Nanobody variants against a Fido domain-containing protein

The target is a Fido domain-containing protein from Bacillota, and the sequence here may cover just one domain of it. The site consists of a long loop and the helical surface beside it.

Target sequence: MRLLTVPDIILLHQKLIEQTGGSHGIRDISLIESAINRPLATFDGQDLYPSENAKIAAVTYSLVNNHAFVDGNKRVGVAAMLLLLRINGYRLPYTQQELVALGLSLANGSAAEKDILIWIENHKK

Starting nanobody: QLQLVESGGGLVQAGGSMRLSCAASRNVNIDYMGWHRQAPGKQRELVAKIIVGLEIYADSVKGRFTISRDNTKNTVYLQMNSLKVEDTAVYYCAALIVRTGDKYWGQGTQVTVSS

The two are predicted to dock like this:
């Protein structure tokens, strides 16, 4: 599985703030590292996450909820999800309204990691 | 230091049921909780885990065992039904905090299934 790096996420966030507004700034870079390293997690010599979709859902959820940036955490989380899917060979059909709804549901706590996983699975068909 | 406290093991007849519990000693964000077991003369193996809200089971226990988690109590449960003699093992709780990479094992609880 191809992964994003800390510099990739920082650049993505910078571009999103420039294009869509809000405040620049990183509150805690270690929270970015934590989010993007979730796909690499193992336990007892085995991968922790059972699929690429579960790995992407974990990164997405963590970027939205770890609050590593001053602003734009849900925007960068959703954008990172789409970028991870694309660099791993997937192009999902979706509307802009679907993306906004997903980002809002994650930020307000009505959706969890499992809901992101289900969203990805439903849009890969 | 995080400690995992296991409970619920013991002796049970084949075909019986047993429930294991494992509680974390601190209220921290734990990304992974699961159950592993080690039978005499065998390597430790995964029994069941919860990750991303998905329940993952070893083939040997599917349909008989159920894992569940109470995140408000940092506790994971293993309900074991239709127990077989081959389920006899020391059962270990496991946890991982992905942010720090810290891995934790409980001390183990003996489950003995008699015919």
């Amino acid at each position: 599985m191809r992964l994003l790096t800390v510099p990739d996420i920082i650049l993505l966030h910078q571009k999103l703030i420039e294009q869509t507004g809000g405040s620049h700034g990183i509150r805690d870079i270690s929270l970015i590292e934590s989010a993007i390293n979730r796909p690499l997690a193992t336990f007892d010599g085995q991968d922790l996450y059972p699929s690429e979709n579960a790995k992407i859902a974990a990164v997405t959820y963590s970027l939205v909820n770890n609050h590593a940036f001053v602003d734009g955490n849900k925007r960068v989380g959703v954008a990172a999800m789409l970028l991870l899917l694309r660099i791993n060979g997937y192009r999902l059909p979706y509307t802009q309204q679907e993306l906004v709804a997903l980002g809002l549901s994650l930020a307000n706590g009505s959706a969890a990691e499992k809901d992101i996983l289900i969203w990805i699975e439903n849009h890969k068909k | 230091q995080l400690q995992l406290v296991e409970s619920g093991g013991g002796l049970v007849q084949a075909g019986g049921s047993m429930r294991l519990s494992c509680a974390a000693s601190r209220n921290v964000n734990i990304d992974y909780m699961g159950w592993h077991r080690q039978a005499p003369g065998k390597q430790r193996e995964l029994v069941a885990k919860i990750i991303v809200g998905l329940e993952i089971y070893a083939d040997s226990v599917k349909g008989r065992f159920t894992i569940s988690r109470d995140n408000t109590k940092n506790t994971v449960y293993l309900q074991m039904n239709s127990l077989k003699v081959e389920d006899t093992a020391v059962y270990y709780c496991a946890a991982l905090i992905v942010r720090t990479g810290d891995k934790y094992w409980g001390q183990g609880t003996q489950v003995t299934v008699s015919s």

All structures and binding effects here are computed, not measured. Numbering runs sequentially along each chain, without an antibody scheme, and residues belong to the binder unless marked as the target's. Each variant is built on and compared with the parent, the best design up to that point.

1. K103R is predicted to underperform the parent by a wide margin. K103 in CDR3 lies against target F43, and with arginine there the binder has no reliable pose. The charge is unchanged, so the bulkier guanidinium group may be a poor fit in this parent.

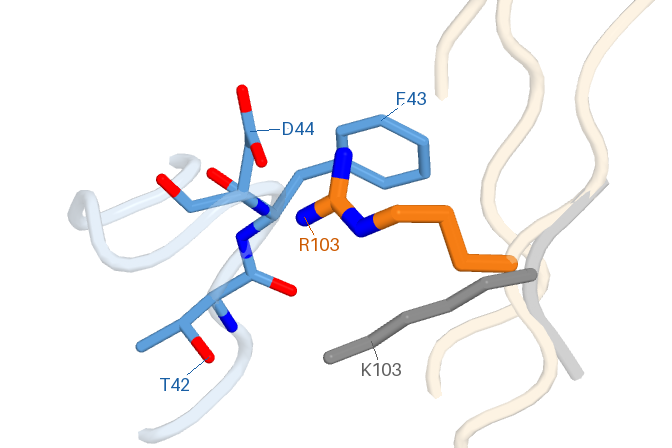
K103R laid onto the parent's pose, with the old side chain gray, the new one orange, and target T42, F43 and D44 blue. In every panel, a dashed line is a polar contact in that particular model; only those that persist from model to model count as bonds in the text.

2. Y32M, compared with the parent, is predicted to reduce affinity sharply. Y32 in CDR1 rests on target F43 and L48, whereas the variant cannot be placed with confidence. A flat aromatic ring probably covers this hydrophobic patch in a way that flexible methionine cannot.

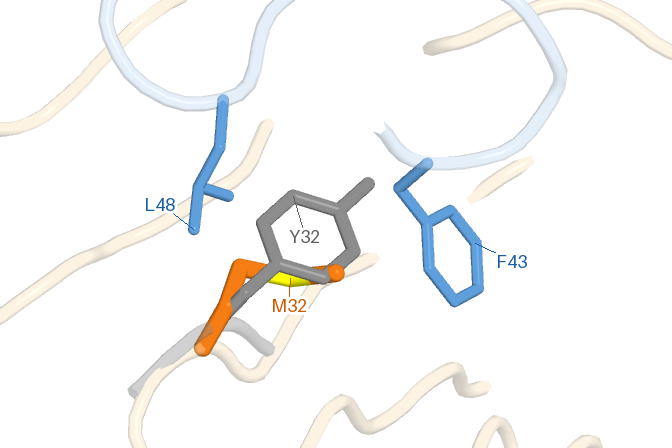
Y32M beside target F43 and L48.

3. Put simply, R99N is expected to make the binder stick less tightly. R99 in CDR3 touches target L31, and the variant's placement is uncertain. Asparagine may be too short to replace the nonpolar stem of arginine against that leucine.

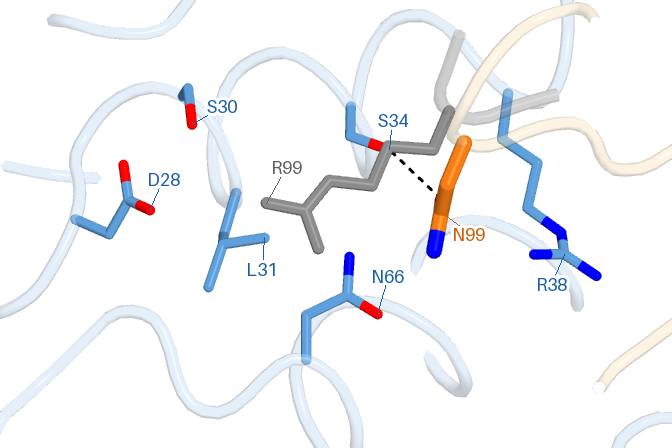
R99N with target D28, S30, L31 and S34.

4. Following V52Y+G53W, the binder is predicted to bind far less tightly. In the parent's CDR2, V52 nestles against target Y49, E113 and L117, while G53 only grazes target K114. No dependable pose emerges for the variant. The large rings plausibly crowd the target helix, though their separate effects are not resolved here.

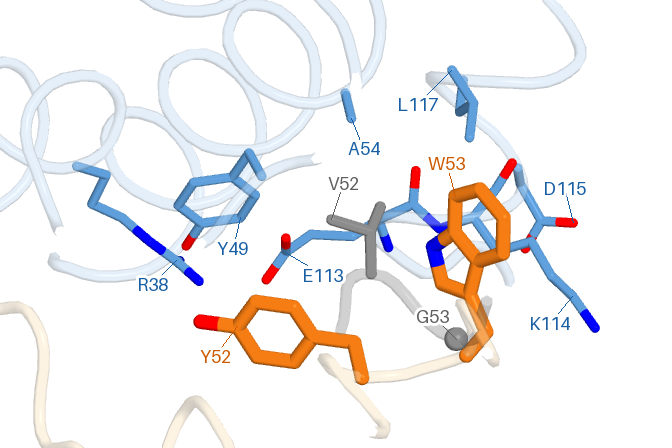
V52Y+G53W laid onto the parent's pose, near target Y49, E113, K114 and L117.

5. Of the parent and the L54I+V98I variant, the better predicted binder is the variant. Position 54 in CDR2 keeps its contact with target L117. In CDR3, V98 meets only target R38, while I98 also reaches target A41, L48 and Y49. The extra carbon may fill a hydrophobic gap, but neither swap is tested alone. Both carry forward into the new parent.

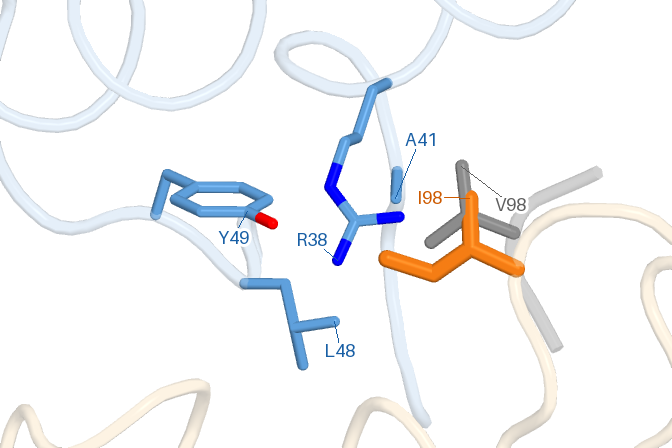
V98I among target R38, A41, L48 and Y49.

6. K49F+V52K leaves the nanobody a much weaker predicted binder. In CDR2, K49 hydrogen-bonds to the backbone of target D47 and V52 leans on target E113, but the variant has no trustworthy pose. Phenylalanine cannot donate that bond, and lysine may be too long for position 52. Either could account for the loss.

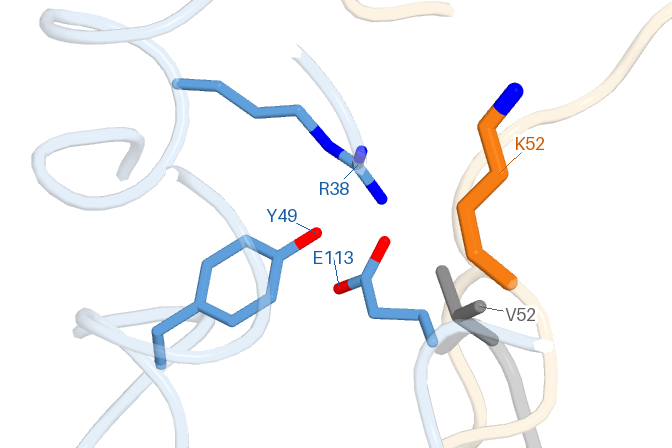
V52K with target R38, Y49 and E113.

7. V52S+L96M is predicted to outperform the parent. S52 stays against target E113 and adds a hydrogen bond to it, which valine's side chain cannot offer. M96 in CDR3 contacts target F43, as leucine does. A small polar group beside glutamate and a pliable chain on an aromatic ring are both plausible gains, and this variant does not separate them. It becomes the parent.

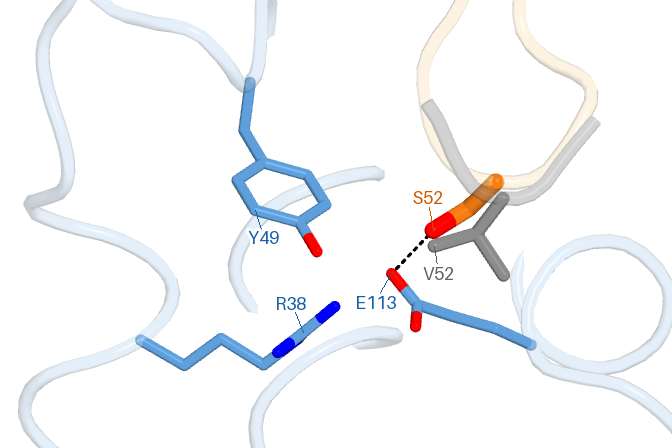
V52S with target R38, Y49 and E113.

8. S52G, compared with the parent, is predicted to enhance affinity. Serine's contacts with target E113 give way to a hydrogen bond between the backbones of G52 and target K114, and I54 now also touches target E113 and K114. Removing the side chain seems to let CDR2 settle closer to the helix. G52 carries forward.

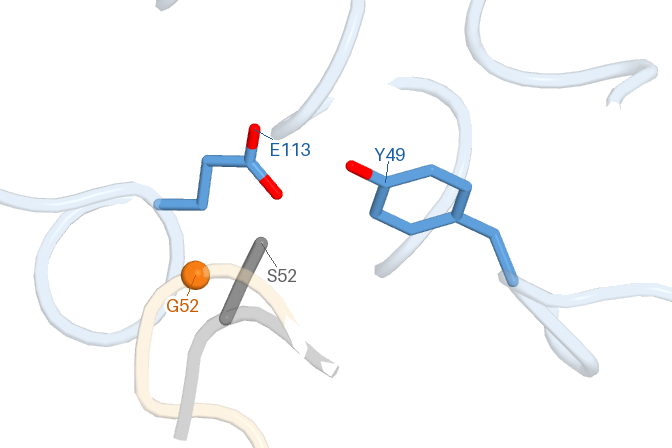
S52G beside target Y49 and E113.

9. I54V+K103R is expected to make the binder stick less tightly. I54 spans target E113, K114 and L117, while the shorter valine retains only target K114. R103 stays on target F43 and adds a hydrogen bond to the backbone of target T42. Lost packing may outweigh that bond, although K103R is unfavorable alone in variant 1 and may share the blame.

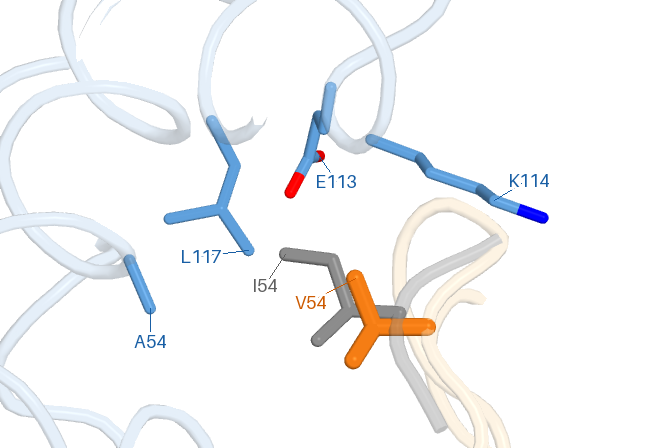
I54V with target A54, E113, K114 and L117.

10. Following M96V+I98N, predicted binding is far weaker. The parent sets M96 on target F43 and I98 on target R38, A41 and L48, while the variant lacks a convincing pose. Shortening one side chain and making the other polar probably erodes the hydrophobic face of CDR3.

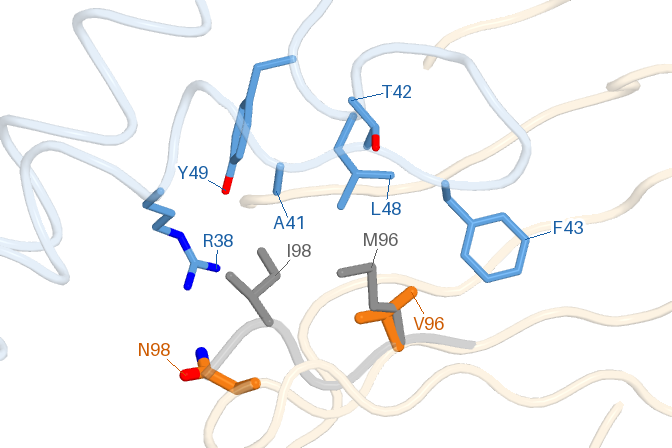
M96V+I98N laid onto the parent's pose, near target R38, A41, F43 and L48.

11. Of the parent and the G53W variant, the better predicted binder is the parent, by far. G53 hardly reaches target K114, whereas tryptophan lies across target E113, K114 and L117. However, G52 loses its backbone bond to target K114, and I54 loses target E113 and K114. The ring appears to wedge CDR2 away from the helix, gaining contacts at its neighbors' expense.

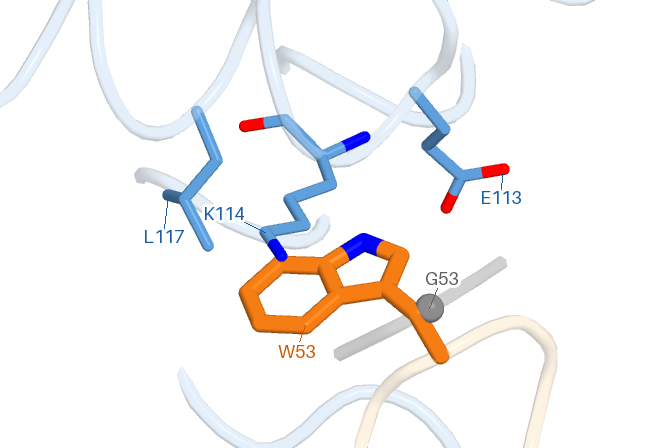
G53W with target E113, K114 and L117.

12. I98Y leaves the nanobody a much weaker binder in the prediction. Tyrosine keeps target R38 and hydrogen-bonds to target N66, but gives up target A41 and L48. Elsewhere, M96 gains target L48 and K103 bonds to the backbone of target T42, while I54 loses target E113. The ring probably cannot fit where isoleucine sits, and the new bonds do not seem to compensate.

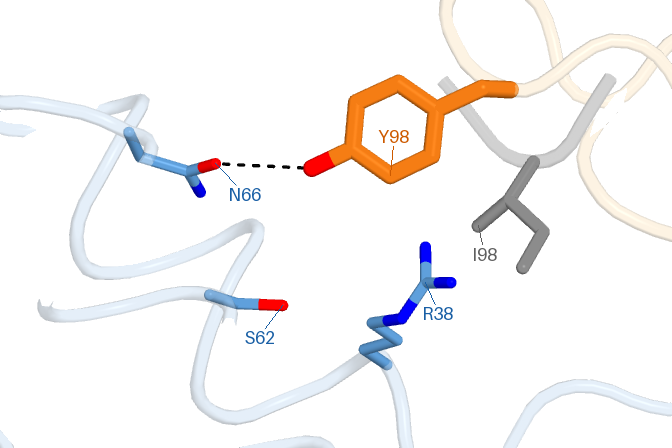
I98Y with the parent laid onto the variant's pose, near target R38, S62 and N66.

13. I51L+A95W is predicted to fall far short of the parent. I51 in CDR2 sits against target L48 and Y49, and A95 in CDR3 only brushes target F43. The variant cannot be positioned reliably. Altered branching at 51 could spoil the fit, or tryptophan could disturb the base of CDR3.

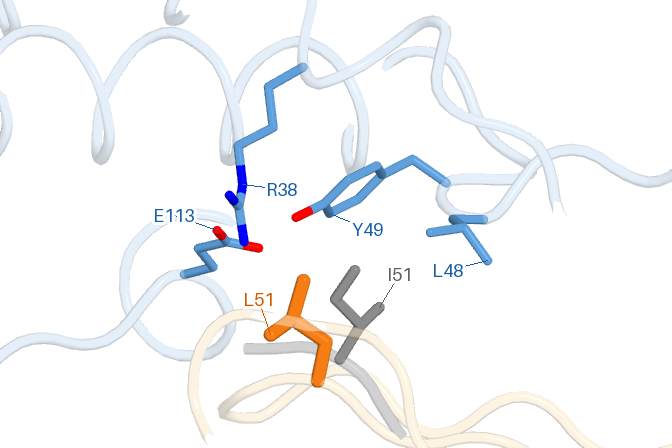
I51L laid onto the parent's pose, near target R38, L48, Y49 and E113.

14. I51L+M96G, compared with the parent, is predicted to reduce affinity greatly. The parent's I51 covers target L48 and Y49 and its M96 meets target F43, but the variant's pose is uncertain. Glycine removes the side chain at 96 and may loosen CDR3. I51L is shared with variant 13, which makes it suspect without isolating it.

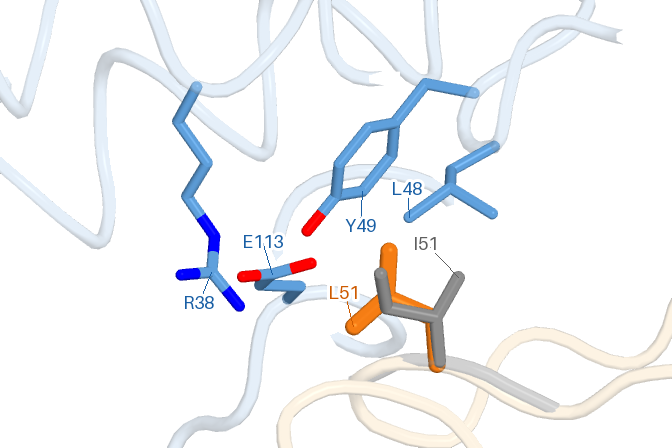
I51L from this variant laid onto the parent's pose, with target R38, L48, Y49 and E113.

15. Put simply, A95Y is expected to loosen binding. Alanine and tyrosine alike make only marginal contact with target F43, so the contacts do not explain the drop.

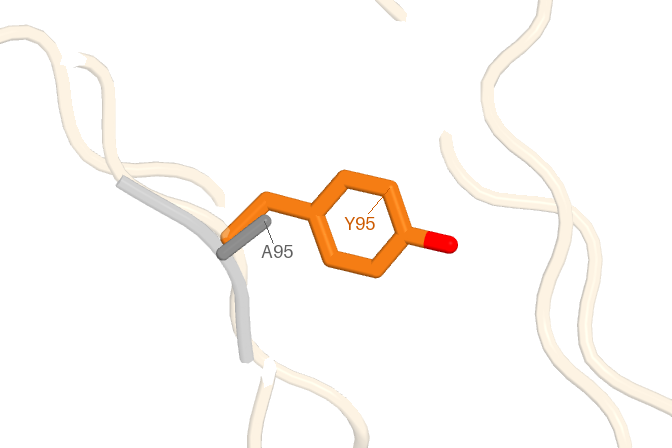
A95Y, with no target residue close enough to be drawn.

16. Following Y32N+I98M, the binder is predicted to hold the target far less tightly. In the parent, Y32 covers target F43 and L48, and I98 fits against target R38, A41 and L48. The variant has no well-defined pose. Losing the ring at 32 is a likely cause, as in variant 2, though unbranched methionine at 98 may contribute.

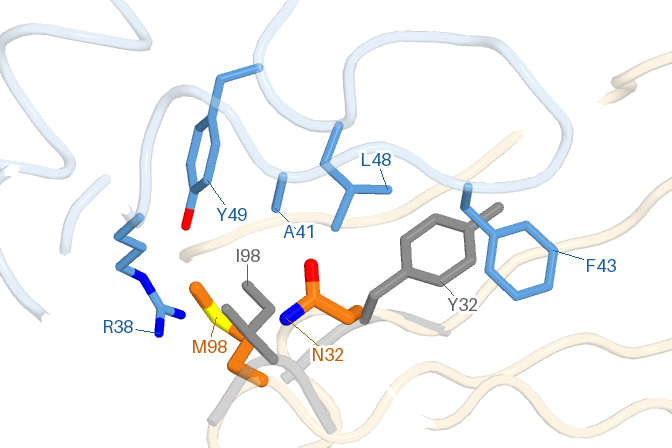
Y32N+I98M laid onto the parent's pose, near target R38, A41, F43 and L48.

17. Of the parent and the M96L variant, the better predicted binder is the parent. Leucine keeps target F43 and even adds target L48, so lost contacts are not the explanation. Methionine's flexible, sulfur-containing chain may suit the aromatic ring better. This reversal isolates position 96 and suggests that L96M contributes to the gain in variant 7.

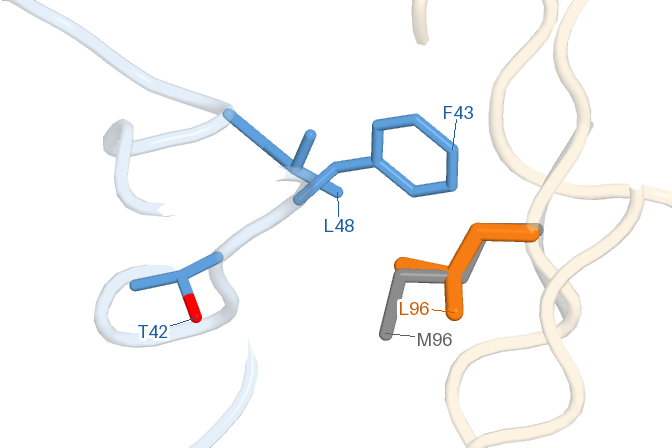
M96L with target T42, F43 and L48.

The best design overall is variant 8. It carries V52G+L54I+L96M+V98I relative to the start, is predicted to bind far better, and has a confidently modelled interface.

Final sequence: QLQLVESGGGLVQAGGSMRLSCAASRNVNIDYMGWHRQAPGKQRELVAKIIGGIEIYADSVKGRFTISRDNTKNTVYLQMNSLKVEDTAVYYCAAMIIRTGDKYWGQGTQVTVSS

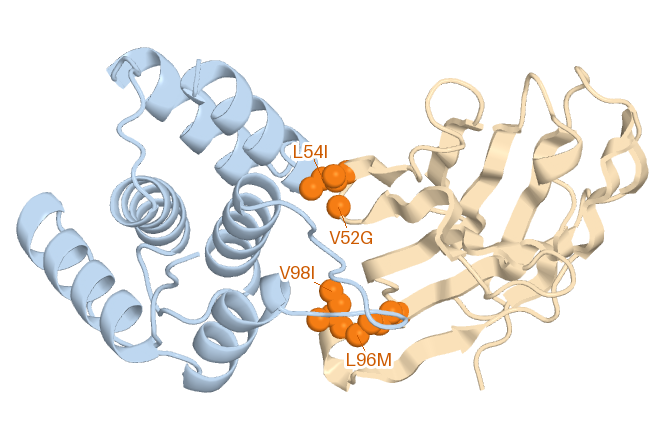
The whole final complex, with the target pale blue, the binder pale orange, and side chains that differ from the start as orange spheres.

The predictions favor a binder that surrounds target F43 and L48 with well-fitted hydrophobic groups: tyrosine at 32, methionine at 96 and isoleucine at 98, which also reaches target R38 and A41. H36, A94, K103 and W105 complete the surface around target F43, while I51 covers target L48 and Y49 and I56 meets target P50. Polar support comes from salt bridges between D31 and target R38 and between R44 and target D44, both untested by swaps, and from K49 bonding to the backbone of target D47. At the helix bearing target E113, K114 and L117, the predictions favor a close approach by CDR2, with glycines at 52 and 53 and isoleucine at 54.

They disfavor bulky side chains at 52, 53 and 95, tyrosine at 98, loss of the ring at 32, and the swaps R99N and K103R. An added contact or hydrogen bond is no assurance of better predicted binding here, especially when it displaces existing packing.